User: The target is a polyketide cyclase from Emticicia, possibly just one domain of it, and the binder is a 93-residue minibinder.

Target sequence: MSVTQEPITDDVPAIITTRVIEVSKGTLFKAYSDPEILAQWWGPKGFTNTFHEFDFNPDGQWNFIMRGPDGKDYKNKIVFREIVPLEKIVFDHASGPYYKGTVTFTDTDQPNCTQLSYAMILESPKVYNNLKDFIAGANEENFDRLEETLSKLTKK

Starting binder: EEEEEFFEIEGDDGRIRLNEREAKLFQYALQYFRKIFNGEDADREDFKEFLKKNDYTKEEYKKIKKVLAHFSYSYMFGYVARKMFLKFIEELR

In silico complex, binder last:
Amino acid sequence: MSVTQEPITDDVPAIITTRVIEVSKGTLFKAYSDPEILAQWWGPKGFTNTFHEFDFNPDGQWNFIMRGPDGKDYKNKIVFREIVPLEKIVFDHASGPYYKGTVTFTDTDQPNCTQLSYAMILESPKVYNNLKDFIAGANEENFDRLEETLSKLTKK
Amino acid sequence: EEEEEFFEIEGDDGRIRLNEREAKLFQYALQYFRKIFNGEDADREDFKEFLKKNDYTKEEYKKIKKVLAHFSYSYMFGYVARKMFLKFIEELR
């Protein structure tokens, strides 16, 4: 019997956050593709963003600083992997913690309502088990900020 | 501070001094949360028992929470450690 080796991506469940948001796919996708909008809402409650590089293309880099409510600056690097306009964004969070993110935009039966899903796959099952509830909570806070930002954009 | 020993840690605002009591809290907390983030087994009940035994003050918790944030390269570590630490403190009440 060989020594057990666990692949990083093997059997890791996704942490999934899903909402139906009362905006069109175009507006919702713009909230991810426009750095001036994205910087207003990315991250859990109390975090602010400063972007240094945002290349919204496959293999493009997104380098930014998040400042937490504790006052500490955190350097972040994301590498985009797949971008399907109005449908899907796949990226790697290439600074700690390492994870793969997938954002999907799905039509509903109402034209100004879009289903948004964010799937986050961490590097191991044990990390997932330790953090899943806290990360799920952080992602719900993030989507609250997204909806607040979108409400400002759809008003005069 | 005839008996006071301190430990210096370089922080964003300069050096941070921890007395022996504070350094012990920092060491336990840092070790516990790093294990959580590395997917290792972390002994939740041992940490809670340590906190209860030493009866740290609100000011001590506040100081160590800030120091812990300094030792994180990850916004998610900072977020989670803060939430878990506050939850532990609340559970001891």

What is the site like?

Expert: One side is helical and includes the target's N130, L131, F134, I135, A138 and E141. Beside it, strands and loops supply P44, F47, M66, D70, K72, Y74, G96 and P97. The binder meets this largely hydrophobic surface mainly with its fourth helix. All structures here are models, so every effect on binding is a prediction rather than a measurement.

User: With the starting design as parent, what does S72I+S74L+Y75V do?

Expert: Predicted binding is much weaker. In the parent, binder Y75 in helix 4 lies against target P44, F47, M66 and Y74, while the two loop serines only graze the target. The mutant has no reliable pose. Valine probably cannot fill the ring's space, though any of the edits could contribute.

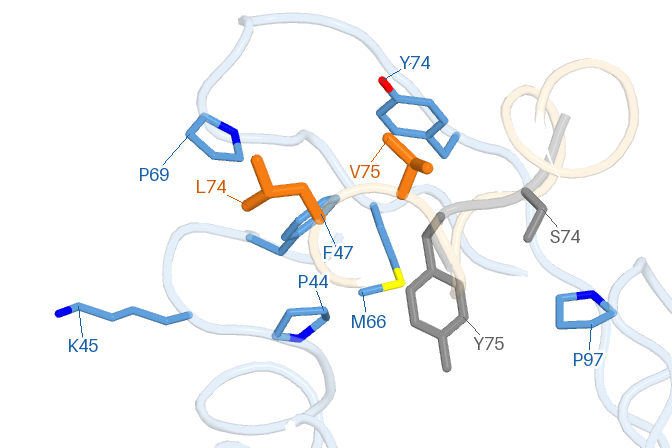
Y75V and S74L near target P44, F47, M66 and Y74, with old side chains gray, new ones orange and target residues blue. These views use one predicted model apiece and draw its polar contacts as dashes; the text follows the consensus of the predictions, so the two can differ.

User: What about R44L?

Expert: The calculation strongly disfavors it. Binder R44, in helix 2, has no lasting contact with the target, yet replacing its charge with leucine leaves the placement uncertain. The contacts do not explain this.

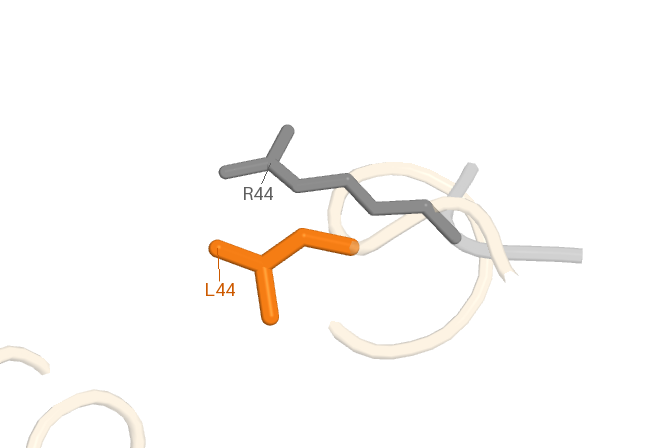
R44L laid onto the parent's pose, with no target residue close enough to draw.

User: And A69S+S72N+Y75P?

Expert: This mutant is heavily disfavored by the calculation and has no dependable pose. Binder A69, in helix 3, originally rests on target D70, and S72 skims target K72 and Y74. Proline at binder position 75 removes the aromatic ring and a backbone NH, making it a plausible cause, though not an isolated one.

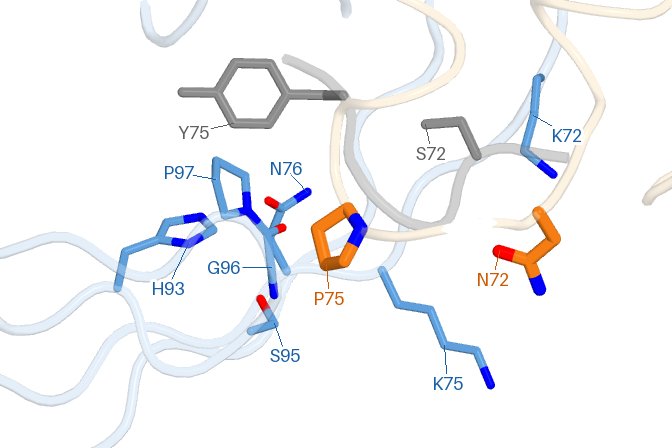
Y75P and S72N laid onto the parent's pose, near target K72, N76, H93 and P97.

User: How does F37M+E40Q+S74L fare?

Expert: Predicted binding falls sharply, and no clear pose emerges. Binder F37, in helix 1, gives up a rigid ring that sat on target L131, and loop residue E40 loses its charge near target N130. S74L appears again, so leucine may crowd the target around G96, but it is never tested alone.

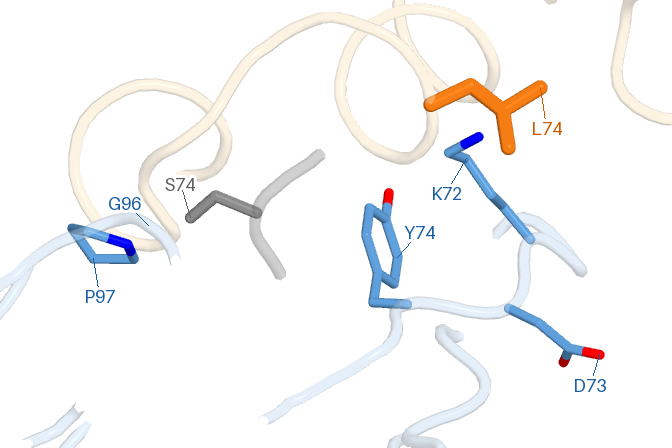
S74L laid onto the parent's pose, near target Y74, G96 and P97.

User: What happens with D46E+Y73D?

Expert: Predicted binding is weaker, with an uncertain pose. Binder D46 in helix 2 makes no consistent contact, and loop residue Y73 only brushes target Y74. One edit lengthens an acid and the other swaps a ring for an acid, but these sparse contacts offer no explanation.

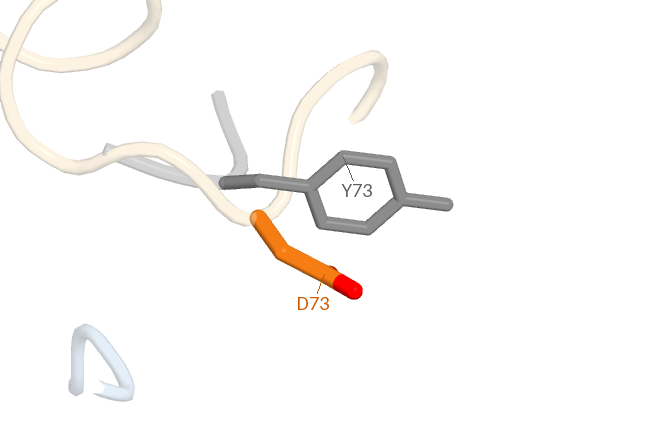
Y73D, with no target residue close enough to draw.

User: What does K65I do?

Expert: The calculation favors it, and it becomes the parent. Neither lysine nor isoleucine at this helix 3 position holds a contact with the target. Binder A69 even leaves target D70, and binder H70 loses its backbone hydrogen bond to target K72. Any benefit seems indirect, perhaps through the binder's own packing.

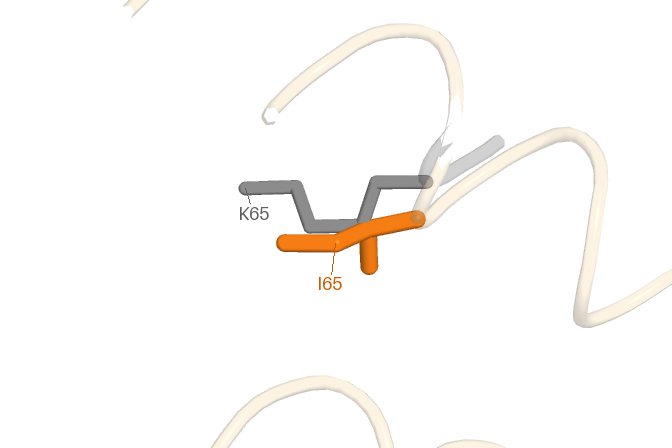
K65I, with no target residue close enough to draw.

User: And S72T+S74R+Y79R?

Expert: Predicted binding is far weaker, and the pose is unresolved. In the parent, binder Y79 in helix 4 covers target P44, F47, A138 and E141 and hydrogen-bonds to E141. Arginine could pair with that acid but is a poor substitute for the ring. The binder's loop also grows bulkier, including where S74 sits against target G96, so the cause may be shared.

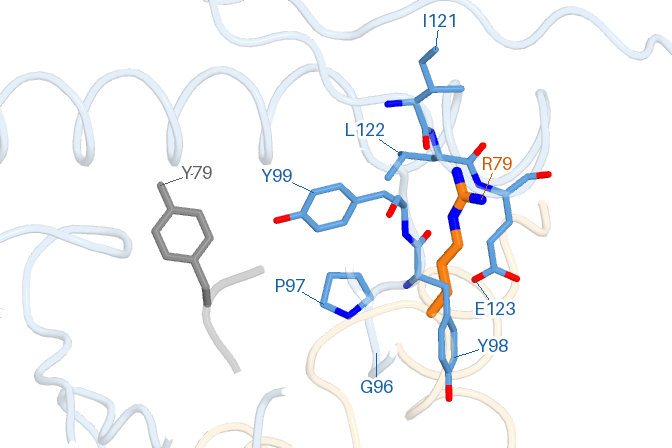
Y79R laid onto the parent's pose, near target G96, P97, Y98 and Y99.

User: What about M76L+Y79F+M84L?

Expert: The calculation disfavors it by a wide margin, giving no trustworthy pose. All are in helix 4, where binder M76 contacts target P97, I135 and A138, and M84 contacts target F134. Branched leucine may fit less readily than flexible methionine, and phenylalanine lacks the hydroxyl that bonds to target E141. These effects cannot be separated.

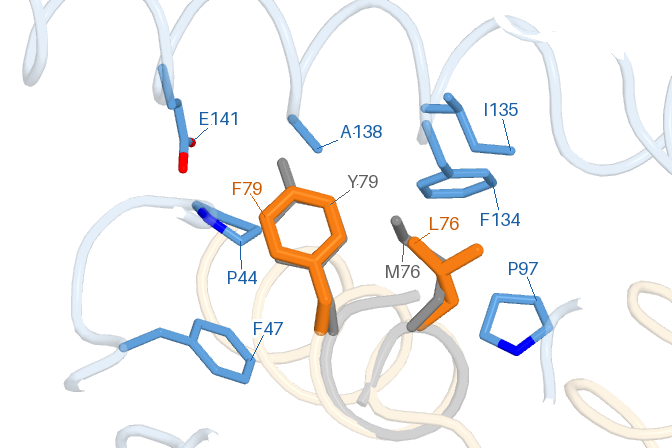
Y79F and M76L near target P44, F47, P97, I135, A138 and E141.

User: How does I36M+F37L+A69L come out?

Expert: Predicted binding weakens. Binder position 36, in helix 1, keeps its backbone hydrogen bond to target N130 but loses touch with L131, which binder L37 still reaches. Binder position 69 shifts from target K72 to D70. New contacts appear, including a hydrogen bond from binder Y75 to target Y99, but a looser fit around target L131 may outweigh them.

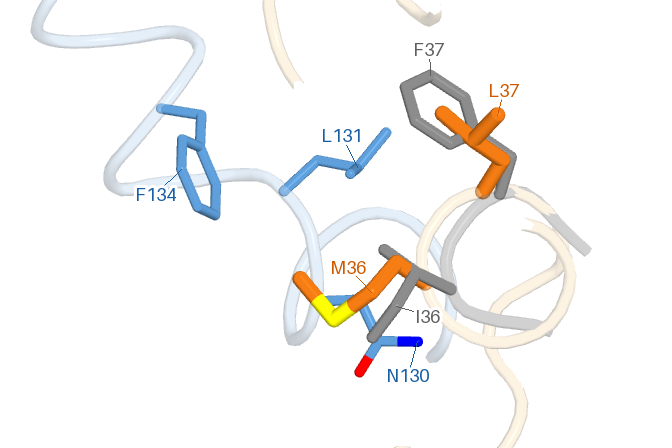
I36M and F37L near target N130, L131 and F134.

User: And G39W?

Expert: It is strongly disfavored by the calculation. Binder G39 sits in a loop just off target K126, V127 and N130, and with tryptophan the binder finds no settled position. There may be too little room, or the loop may need glycine's backbone freedom.

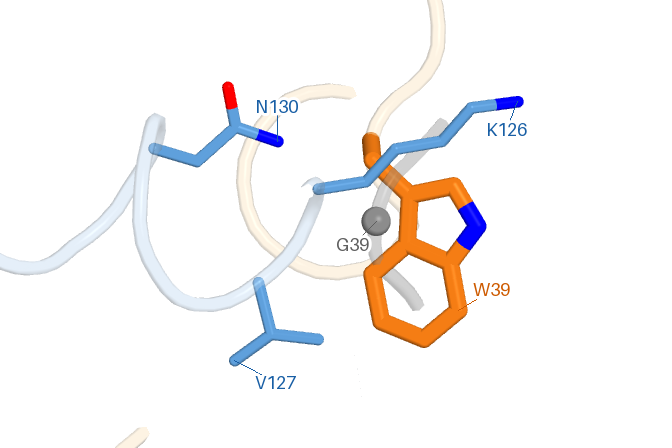
G39W near target K126, V127 and N130.

User: What does Y79H do?

Expert: Predicted binding is weaker. Histidine still rests on target P44 and F47, but loses A138 and E141, including the hydrogen bond. Added contacts elsewhere, such as binder K87 on target F134, do not compensate. As a lone edit, it suggests that tyrosine's reach and hydroxyl matter.

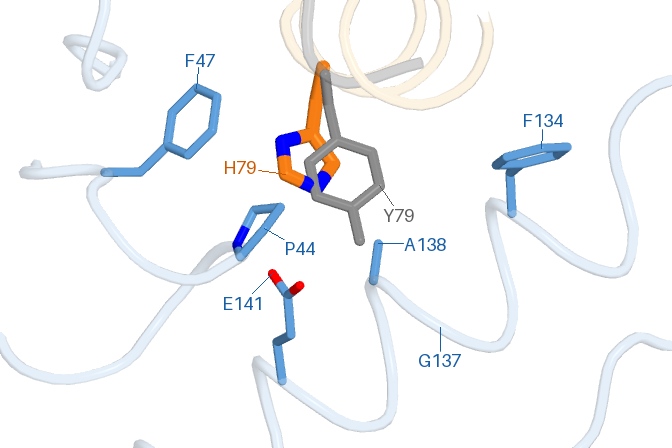
Y79H near target P44, F47, A138 and E141.

User: What about K66R+Y79W+M84L?

Expert: There is a large drop in predicted binding, with no reliable pose. Binder K66 in helix 3 only grazes target D70, and arginine keeps its charge. Tryptophan may be too wide for the place Y79 occupies and has no hydroxyl for target E141. M84L, facing target F134, could also contribute.

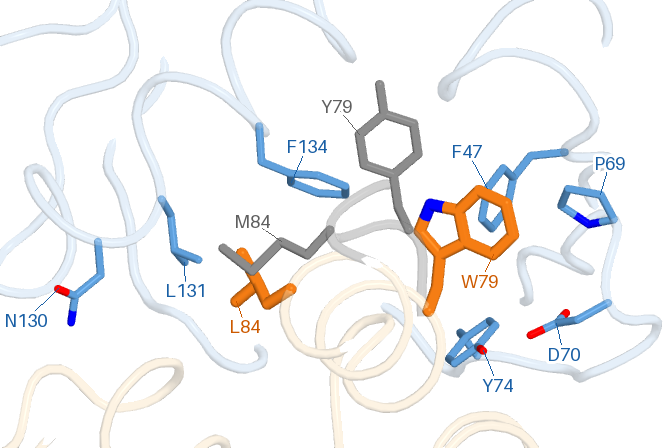
Y79W and M84L near target F47, Y74, L131 and F134.

User: And K35R?

Expert: Predicted binding is essentially unchanged, so the parent stays. Both basic side chains at this helix 1 position make only glancing contact with target N130. Binder A69 regains target D70, to no evident benefit.

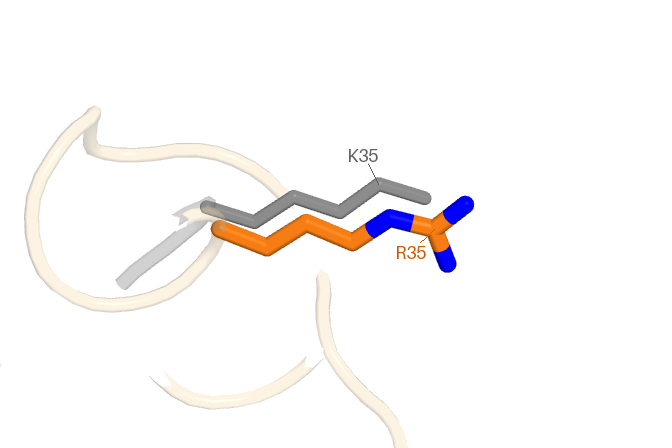
K35R, with no target residue close enough to draw.

User: How does I36L+Y73D+Y75F fare?

Expert: It is favored by the calculation and becomes the parent. Binder F75 keeps tyrosine's contacts with target P44, F47, M66 and Y74 and adds P97, suggesting that this hydrophobic patch needs no hydroxyl. Binder L36 holds target N130 but loses L131. Binder D73 lies loosely near target K72 and K75, where an acid may suit, and binder S72 gains a backbone hydrogen bond to target K72. No edit earns sole credit, and Y73D was disfavored earlier alongside D46E.

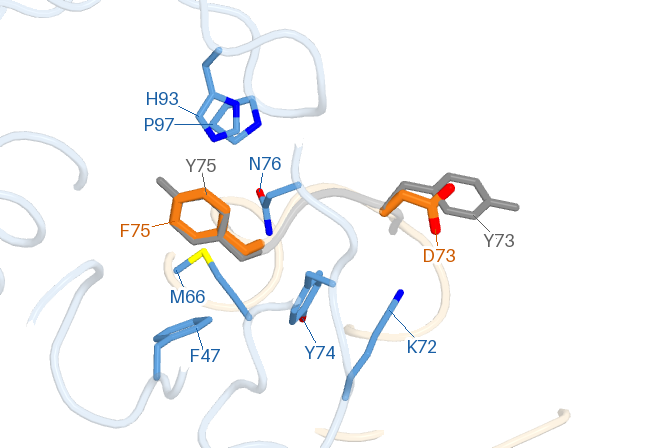
Y75F and Y73D near target F47, M66, K72, Y74 and P97.

User: What happens with R44L+H70R?

Expert: Predicted binding is stronger, and this mutant is the new parent. Binder L44 stays clear of the target, and R70 in helix 3 only skims target K72, as histidine did, so the contacts give no reason. R44L alone was strongly disfavored in the starting design, so its effect may depend on H70R or the edits adopted since.

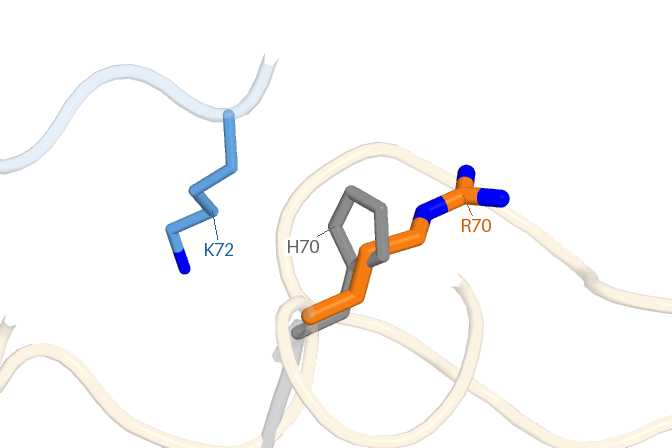
H70R near target K72.

User: And E10V+F26Y?

Expert: The calculation strongly disfavors it. Neither binder position, in strand 1 and helix 1 respectively, contacts the target steadily before or after. However, target K72 loses its salt bridge with binder D12 and its backbone hydrogen bond with binder S72. A subtle shift in the binder's fold could be responsible.

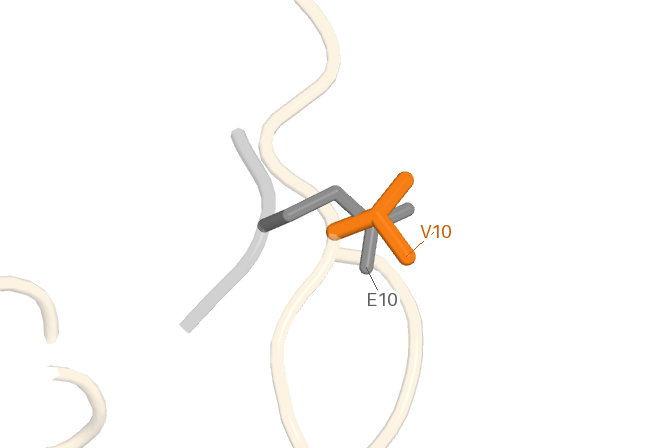
E10V, with no target residue close enough to draw.

User: Which design is best overall?

Expert: It is the one carrying I36L+R44L+K65I+H70R+Y73D+Y75F. Its predicted binding is much stronger than the starting design's, and its interface is modeled with confidence.

Final binder: EEEEEFFEIEGDDGRIRLNEREAKLFQYALQYFRKLFNGEDADLEDFKEFLKKNDYTKEEYKKIIKVLARFSDSFMFGYVARKMFLKFIEELR

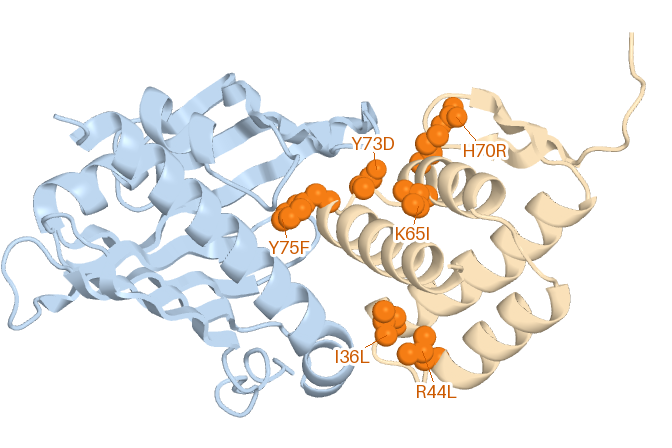
The whole final complex, with the target pale blue, the binder pale orange and side chains that differ from the start as orange spheres.

User: What does this target want from a binder?

Expert: The predictions favor two aromatic rings on helix 4. Phenylalanine at binder position 75 covers target P44, F47, M66, Y74 and P97, and tyrosine also fits there. Position 79 appears to need tyrosine, which lies on target P44 and F47 while hydrogen-bonding to E141 and the backbone of A138. Every mutant replacing it is disfavored, though only histidine is tested alone.

Around these, the favored design keeps hydrophobic side chains: binder M76 against target P97, I135 and A138, binder V80 and M84 against target F134, and binder L36 and F37 against target L131. Polar contacts line the rim. Binder K83 pairs with target E141 and binder D12 with target K72, while backbone hydrogen bonds link binder L36 and E40 to target N130, and binder A69 and S72 to target K72.

The predictions argue against tryptophan at binder position 39 and, less certainly because the edits come in groups, against losing the ring at 75, adding bulk at 74 or putting leucine at 84. Positions away from the target also matter in the calculation: isoleucine is favored at 65, while leucine at 44 is favored only in combination.